# Exploring a nanobody interface on a NUDIX hydrolase

A tryptophan in a loop of the target lies amid side chains from all three of the nanobody's binding loops, CDR1, CDR2 and CDR3. The target is a NUDIX hydrolase from Bacillota, possibly just one domain of it. All structures and binding outcomes here are computer predictions, not measurements.

Target: MEHKTPKHIVAVAGYLTNEKDEVLLTKVHWRADTWELPGGQVEEGEALDQAVCREIKEETGLTVKPIGITGVYYNTSMHILAVVFKVAYVSGEIKIQSE

Starting nanobody: QVQLVESGGGLVQAGGSLRLSCAASGRTISDYNMGWFRQAQGKEREFVATISWSGRSTYYTNSVKGRFTISRDDATNTVYLQMNSLKPEDTAIYYCAAFPDVEVILVGSESLYEYWGQGTQVTVSS

A model of the two together, with the target as the first chain:
Amino acid sequence: MEHKTPKHIVAVAGYLTNEKDEVLLTKVHWRADTWELPGGQVEEGEALDQAVCREIKEETGLTVKPIGITGVYYNTSMHILAVVFKVAYVSGEIKIQSE
Amino acid sequence: QVQLVESGGGLVQAGGSLRLSCAASGRTISDYNMGWFRQAQGKEREFVATISWSGRSTYYTNSVKGRFTISRDDATNTVYLQMNSLKPEDTAIYYCAAFPDVEVILVGSESLYEYWGQGTQVTVSS
Repeated sequence: MEHKTPKHIVAVAGYLTNEKDEVLLTKVHWRADTWELPGGQVEEGEALDQAVCREIKEETGLTVKPIGITGVYYNTSMHILAVVFKVAYVSGEIKIQSE
Repeated sequence: QVQLVESGGGLVQAGGSLRLSCAASGRTISDYNMGWFRQAQGKEREFVATISWSGRSTYYTNSVKGRFTISRDDATNTVYLQMNSLKPEDTAIYYCAAFPDVEVILVGSESLYEYWGQGTQVTVSS
């Protein structure tokens, strides 16, 4: 009889503001009408703080560093653990696309 | 080209209400995200509110949350700002602005906005 370990998807999101307290947001899906904190799923073998920095770089072009966790949330129907990080700007320019 | 003209400003006592209108012309605003900014005398222009092109998402600066409501009517090509519980610090020139849909934003950033109106004065007396 084989024991099954429960499995959960781990996702991260990053909270970034500039000096004017303007908040960085990205589309959930291309052409969606909702901007949300940038983020995505943590990859196998990937540290959560590395994942949030990778997702922000991929989605916005910005390099950031993690400062700390501001929230942890769980979606019971989708089995998703979401971790929100406060991040700080390091470098890069926001790329804007109008497809 | 989108041209924006604000109206509905005026003089009102503290605690009162005003509704600002922003009439758009030249192109329909149905594909544009819309916003309101304001500038008090001697200060930099600041973000007030944004509404997405479909109207499903709205964002407000903290000082106006719960008092101001942005809305849009694409059939009349018009955007509104309902301002309730007005305070003297709300005194400013109010500007309507528009930007096309994009994937990444800094919410409240003026640099997002491609089209601007000329403004309407709101004065709140104590």

Numbering is sequential along each chain, with no antibody scheme applied. The tryptophan is the target's Trp35. Nearby, the binder's CDR2 gathers around target Asp33, while CDR3 pairs its backbone with target Val23, Leu25 and Lys27. Each step mutates the binder and compares the result with the reference, the best design so far.

## Step 1. Isoleucine 105 to serine

Ile105 in CDR3 forms a backbone hydrogen bond with target Leu25 and rests against Leu25 and Trp35. The mutation is strongly disfavored by the calculation. No reliable binding arrangement emerges, probably because small, polar serine cannot cover these nonpolar side chains.

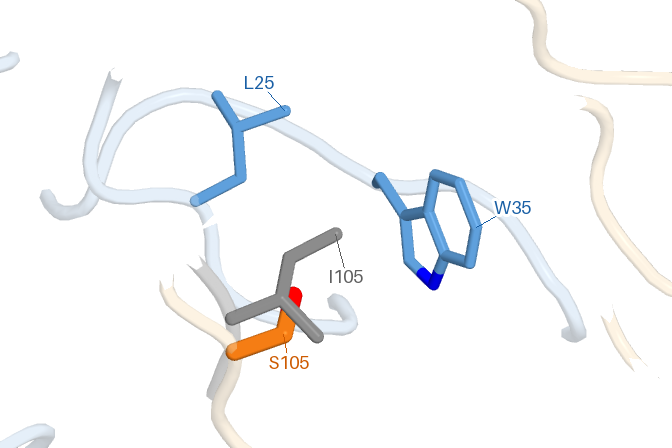
Isoleucine 105 to serine beside Leu25 and Trp35, with the old side chain in gray, the new one in orange and target residues in blue. The close-ups each come from a single predicted structure, whose polar contacts are dashed; the discussion ignores those that don't recur across predictions.

## Step 2. Serine 54 to aspartate

Ser54 in CDR2 hydrogen bonds to target Asp33 through both backbone and side chain. Computed binding goes down sharply. The model cannot place the binder with confidence, plausibly because a hydroxyl that can donate a hydrogen bond gives way to a carboxylate that repels Asp33.

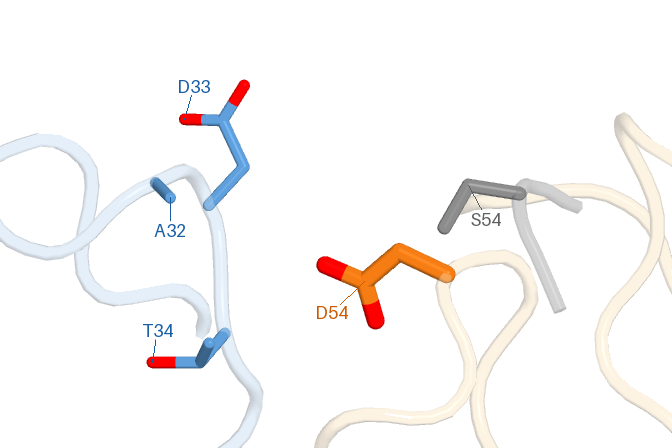
Serine 54 to aspartate near target Ala32, Asp33 and Thr34.

## Step 3. Arginine 56 to glutamine

Arg56 in CDR2 forms a salt bridge with target Asp33. The variant ranks about level with the reference and is not kept. Glutamine only grazes Asp33 and Thr34, so the bridge appears dispensable, perhaps because other CDR2 residues already hold Asp33.

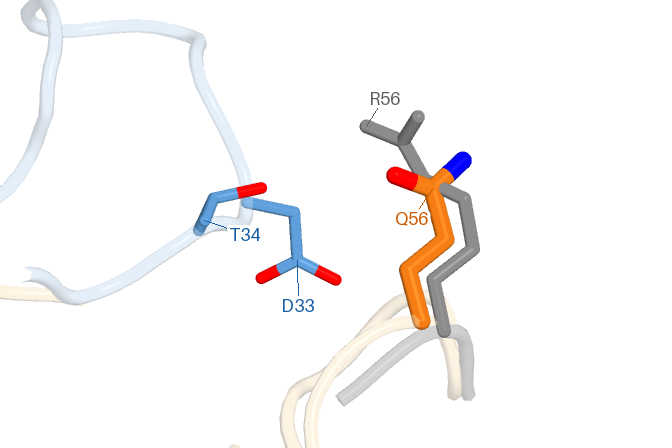
Arginine 56 to glutamine near target Asp33 and Thr34.

## Step 4. Glycine 55 to arginine

Gly55 in CDR2 makes only glancing contact with target Asp33. This mutation is predicted to diminish binding. Arginine finds no lasting partner, and binder Ser54 and Ser57 each lose a hydrogen bond to Asp33. New contacts with target Ala32 and His29 arise elsewhere but apparently do not compensate. Glycine may allow a backbone turn that positions the serines.

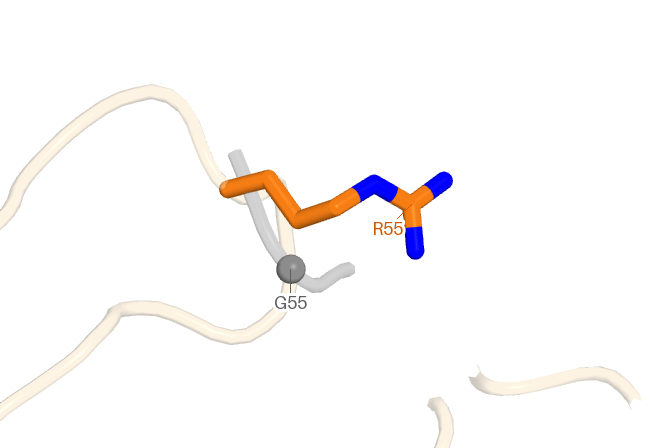
Glycine 55 to arginine, with no target residue near enough to be drawn.

## Step 5. Valine 107 to tyrosine

Val107 in CDR3 pairs its backbone with target Val23 and leans on Leu25. The variant ranks worse. Tyrosine keeps the backbone bond and touches both residues, while binder Ser54 loses some contact with Asp33. The local contacts do not explain the decline, though the rigid ring may fit awkwardly.

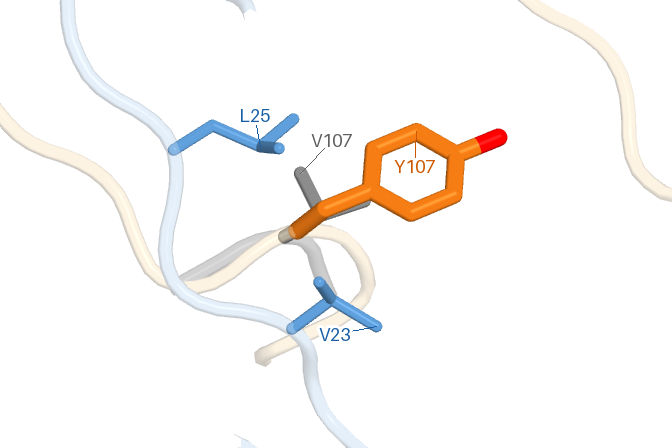
Valine 107 to tyrosine beside target Val23 and Leu25.

## Step 6. Leucine 106 to phenylalanine

Leu106 in CDR3 lies against target Glu22, Val23 and Leu24. Computed binding goes up, and this variant becomes the reference. Phenylalanine retains Glu22 and Leu24, gives up Val23, and reaches Leu16, Asn18 and Ile94. The larger ring likely fills this partly hydrophobic patch more completely. Alongside it, binder Val107 picks up Val23, and the Ile105 side chain loses touch with Leu25.

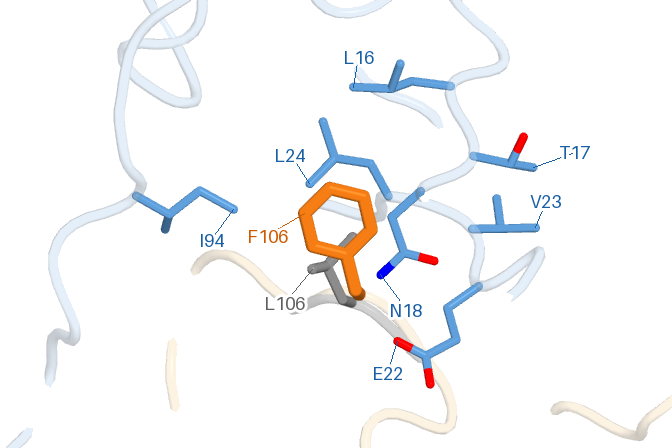
Leucine 106 to phenylalanine among target Leu16, Asn18, Glu22, Leu24 and Ile94.

## Step 7. Phenylalanine 106 to histidine

The binder's Phe106 contacts target Leu16, Asn18, Glu22, Leu24 and Ile94. The calculation disfavors histidine, so phenylalanine stays. The smaller, more polar ring loses Leu16 and Ile94, although other binder residues gain contacts at Trp35. This suggests that hydrophobic reach matters more here than simply having a ring.

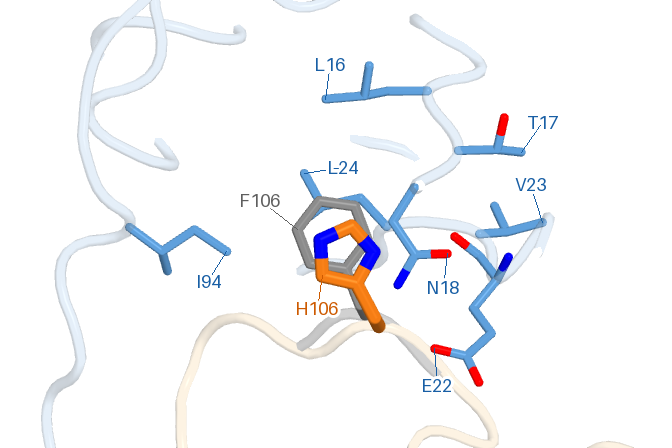
Phenylalanine 106 to histidine among target Leu16, Asn18, Glu22, Leu24 and Ile94.

## Step 8. Isoleucine 105 to lysine

In the current reference, Ile105 bonds to the backbone of target Leu25 and presses against Trp35. Lysine ranks far worse. The complex has no dependable predicted structure, and a likely cause is the cost of burying a charge at this nonpolar spot.

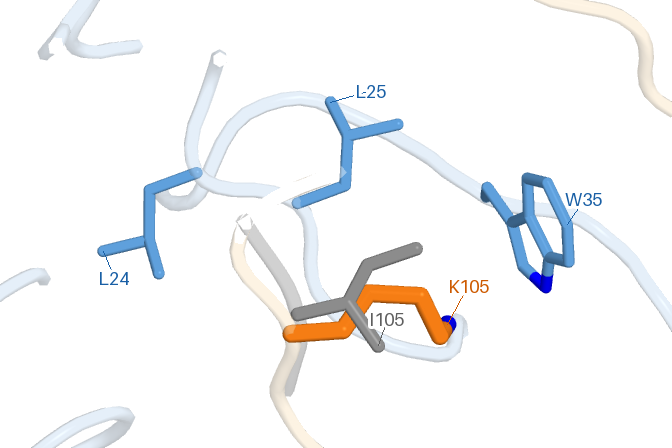
Isoleucine 105 to lysine near target Leu24, Leu25 and Trp35.

## Step 9. Isoleucine 105 to serine

Serine is now tried with Phe106 present, replacing the isoleucine that meets target Trp35 and the Leu25 backbone. Computed binding again drops steeply. The binder's placement is uncertain, which suggests that the ring next door cannot make up for lost hydrophobic bulk at 105.

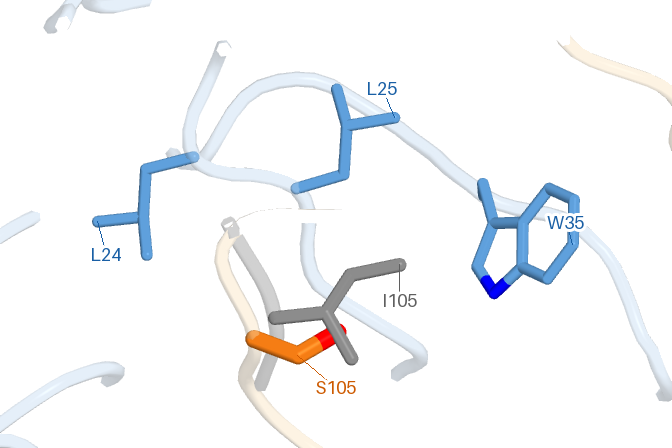
Isoleucine 105 to serine near target Leu24, Leu25 and Trp35.

## Step 10. Serine 54 to tyrosine

Ser54 sits close against target Asp33 and hydrogen bonds to it. Tyrosine is predicted to diminish binding greatly. No convincing complex forms in the model. Tyrosine has a hydroxyl too, but carries it much farther from the backbone. Together with the aspartate result, this points to a need for a small, neutral hydrogen bond donor.

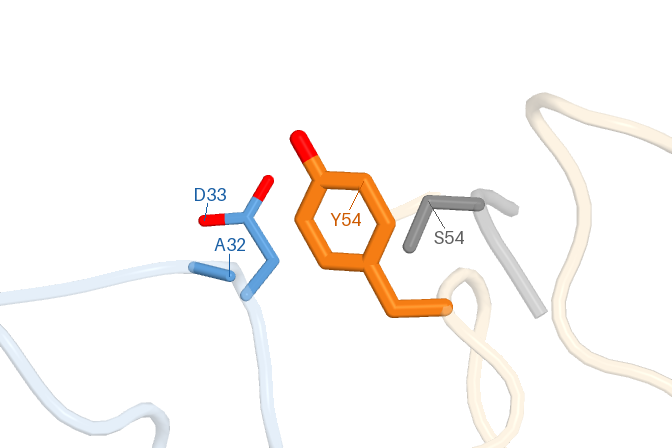
Serine 54 to tyrosine near target Ala32 and Asp33.

## Step 11. Tryptophan 53 to tyrosine

Trp53 in CDR2 touches target Asp33 and hydrogen bonds to it. Computed binding is essentially unchanged, and tryptophan stays. Tyrosine keeps the contact without the bond. Elsewhere, binder Tyr59 gains a hold on Trp35 and Phe106 loses Leu16. Either the bond contributes little or these shifts offset its loss.

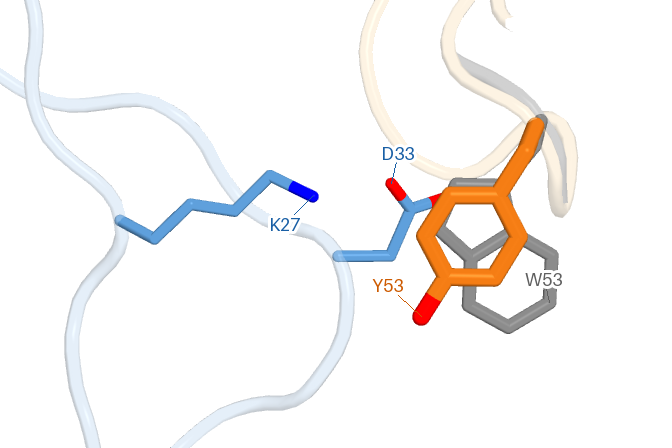
Tryptophan 53 to tyrosine near target Lys27 and Asp33.

## Step 12. Serine 109 to asparagine

Ser109 in CDR3 just brushes target Glu22. The calculation shows no real preference, so the reference stands. Asparagine settles against Glu22 and hydrogen bonds to it, while binder Phe106 loses Leu16. A bond at the rim may gain little because water can satisfy the same groups.

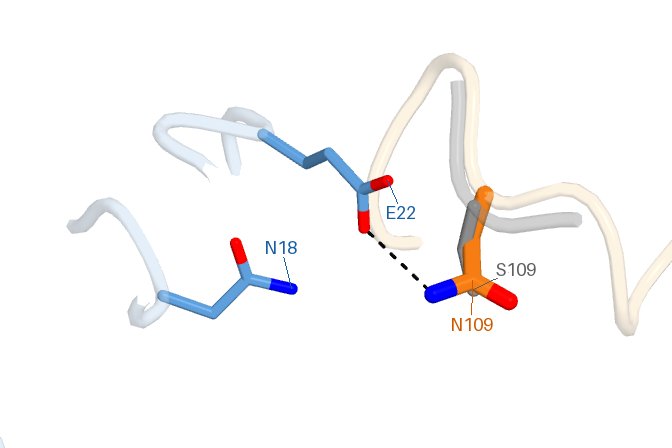
Serine 109 to asparagine near target Asn18 and Glu22.

## Step 13. Valine 107 to tyrosine

With Phe106 beside it, Val107 touches target Val23 and Leu25 and keeps its backbone bond to Val23. In this setting tyrosine ranks far worse. The bond and the Leu25 contact survive, but side chain contact with Val23 goes. Binder Ser109 gains a bond to Glu22, while Tyr59 loses Leu25 and Ser57 loses its bond to the Trp35 backbone. The bulky ring may disturb how CDR2 sits.

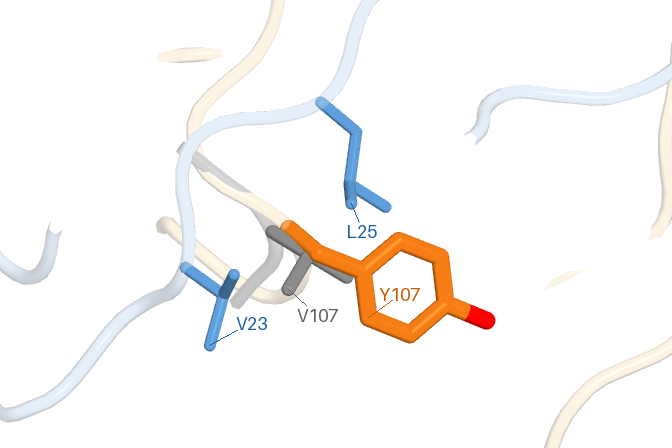
Valine 107 to tyrosine beside target Val23 and Leu25.

## Step 14. Serine 109 to leucine

The binder's Ser109 has only a faint contact with target Glu22. Leucine is heavily disfavored by the calculation. The model settles on no trustworthy arrangement. Since asparagine is tolerated, polarity may matter here, but so slight an original contact does not explain so large a loss.

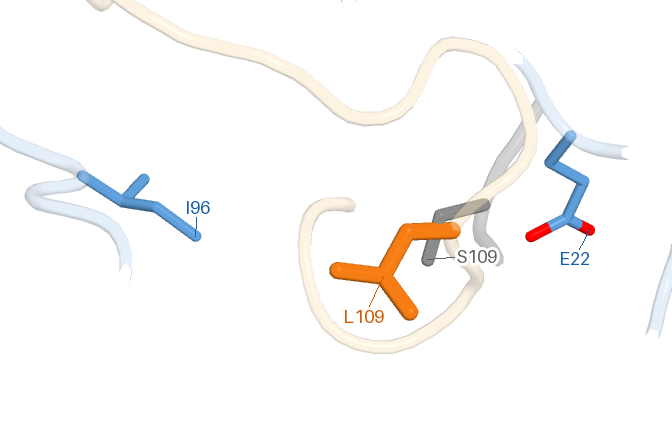
Serine 109 to leucine near target Glu22 and Ile96.

## Step 15. Isoleucine 105 to tyrosine

Ile105 lies against target Trp35, with its backbone paired to Leu25. Computed binding goes down by a wide margin. Tyrosine nonetheless keeps both interactions and adds a hydrogen bond to Trp35, which binder Thr50 and Ser57 now touch as well. These contacts do not account for the drop. Taken with serine and lysine, the result suggests a need for a compact, wholly nonpolar side chain.

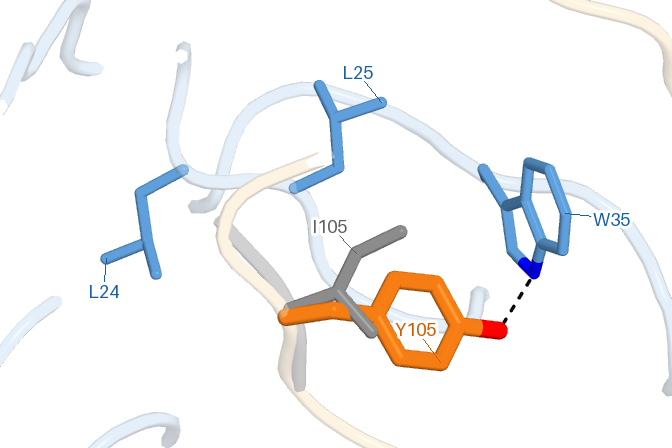
Isoleucine 105 to tyrosine near target Leu24, Leu25 and Trp35.

## Step 16. Glutamate 103 to arginine

In the reference, Glu103 in CDR3 engages the target only through a backbone bond with Lys27. Arginine is predicted to boost binding and is carried forward with Phe106. It preserves that bond and lies against target Trp30, while binder Thr50 gains contact with Trp35. Arginine's long chain and flat, positively charged tip suit an aromatic face, which may explain the gain.

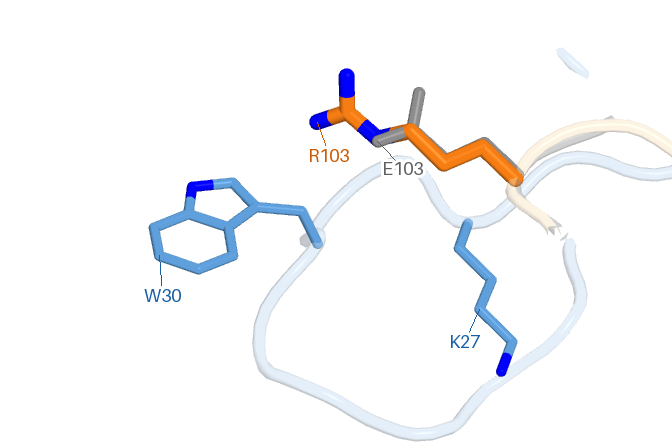
Glutamate 103 to arginine near target Lys27 and Trp30.

## Step 17. Phenylalanine 99 to leucine

Phe99 in CDR3 rests against target Trp35. The variant ranks far below the reference. Leucine makes no persistent contact with the target, and a new contact between binder Leu112 and target Ile96 does not rescue it. Reaching Trp35 from here probably takes the longer, aromatic side chain.

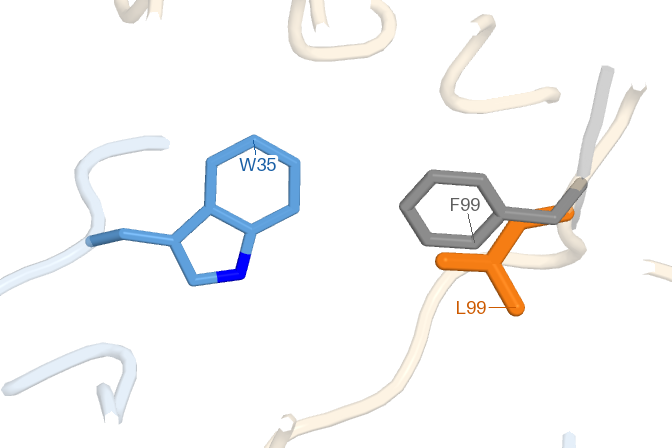
Phenylalanine 99 to leucine near target Trp35.

## Step 18. Valine 107 to leucine

Val107 contacts target Val23 and Leu25 and shares a backbone bond with Val23. Leucine is favored by the calculation and joins the reference. It keeps the bond and the Leu25 contact, though its side chain no longer touches Val23. Around target Trp35, binder Tyr59 and Val102 gain interactions as Thr50, Ser52 and Ser57 lose theirs. The contacts give no simple explanation, but a modestly longer aliphatic chain may fit where tyrosine is too bulky.

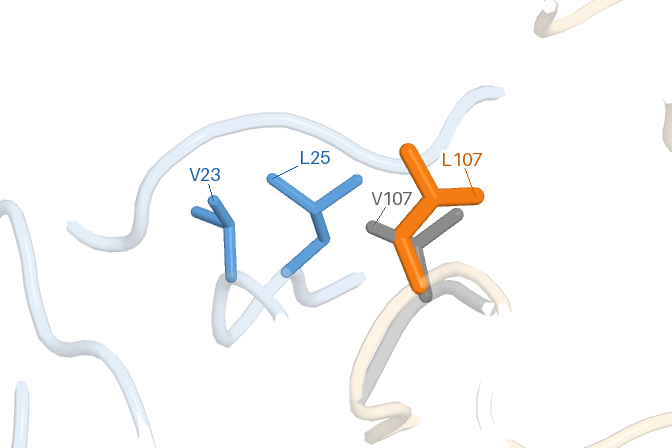
Valine 107 to leucine beside target Val23 and Leu25.

## The resulting design

The best design carries leucine 106 to phenylalanine, glutamate 103 to arginine and valine 107 to leucine, all in CDR3. It ranks far better than the starting nanobody, and its interface is predicted with confidence.

Final nanobody: QVQLVESGGGLVQAGGSLRLSCAASGRTISDYNMGWFRQAQGKEREFVATISWSGRSTYYTNSVKGRFTISRDDATNTVYLQMNSLKPEDTAIYYCAAFPDVRVIFLGSESLYEYWGQGTQVTVSS

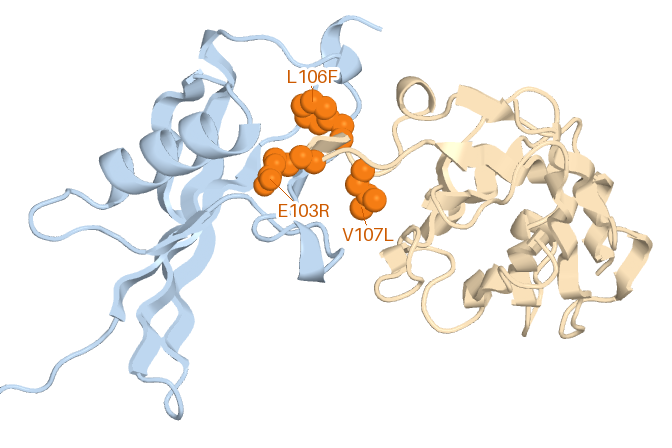
The whole final complex, with the target in pale blue, the binder in pale orange and side chains that differ from the start as orange spheres.

## What this target wants from a binder

The predictions favor a CDR3 whose backbone at 103, 105 and 107 pairs with target Lys27, Leu25 and Val23, with closely fitting side chains along that stretch. Position 106 does best with phenylalanine against target Leu24 and Ile94, and 107 with leucine against Leu25. Arginine is preferred to glutamate at 103, although its Trp30 contact does not persist in the final model, where it hydrogen bonds to the Lys27 backbone.

Target Trp35 calls for nonpolar cover from the binder's Ile105 and Phe99, and every replacement tried at either position is strongly disfavored. At target Asp33, the predictions favor a small hydrogen bond donor, Ser54, with Gly55 beside it. There is more latitude at binder positions 53, 56 and 109, which accept tyrosine, glutamine and asparagine respectively.

The calculations argue against negative charge or bulk at 54, arginine at 55, leucine at 99 or 109, polar or charged groups at 105, histidine at 106 and tyrosine at 107. Extra hydrogen bonds alone do not reliably raise computed binding, and side chain size and polarity appear to be better guides.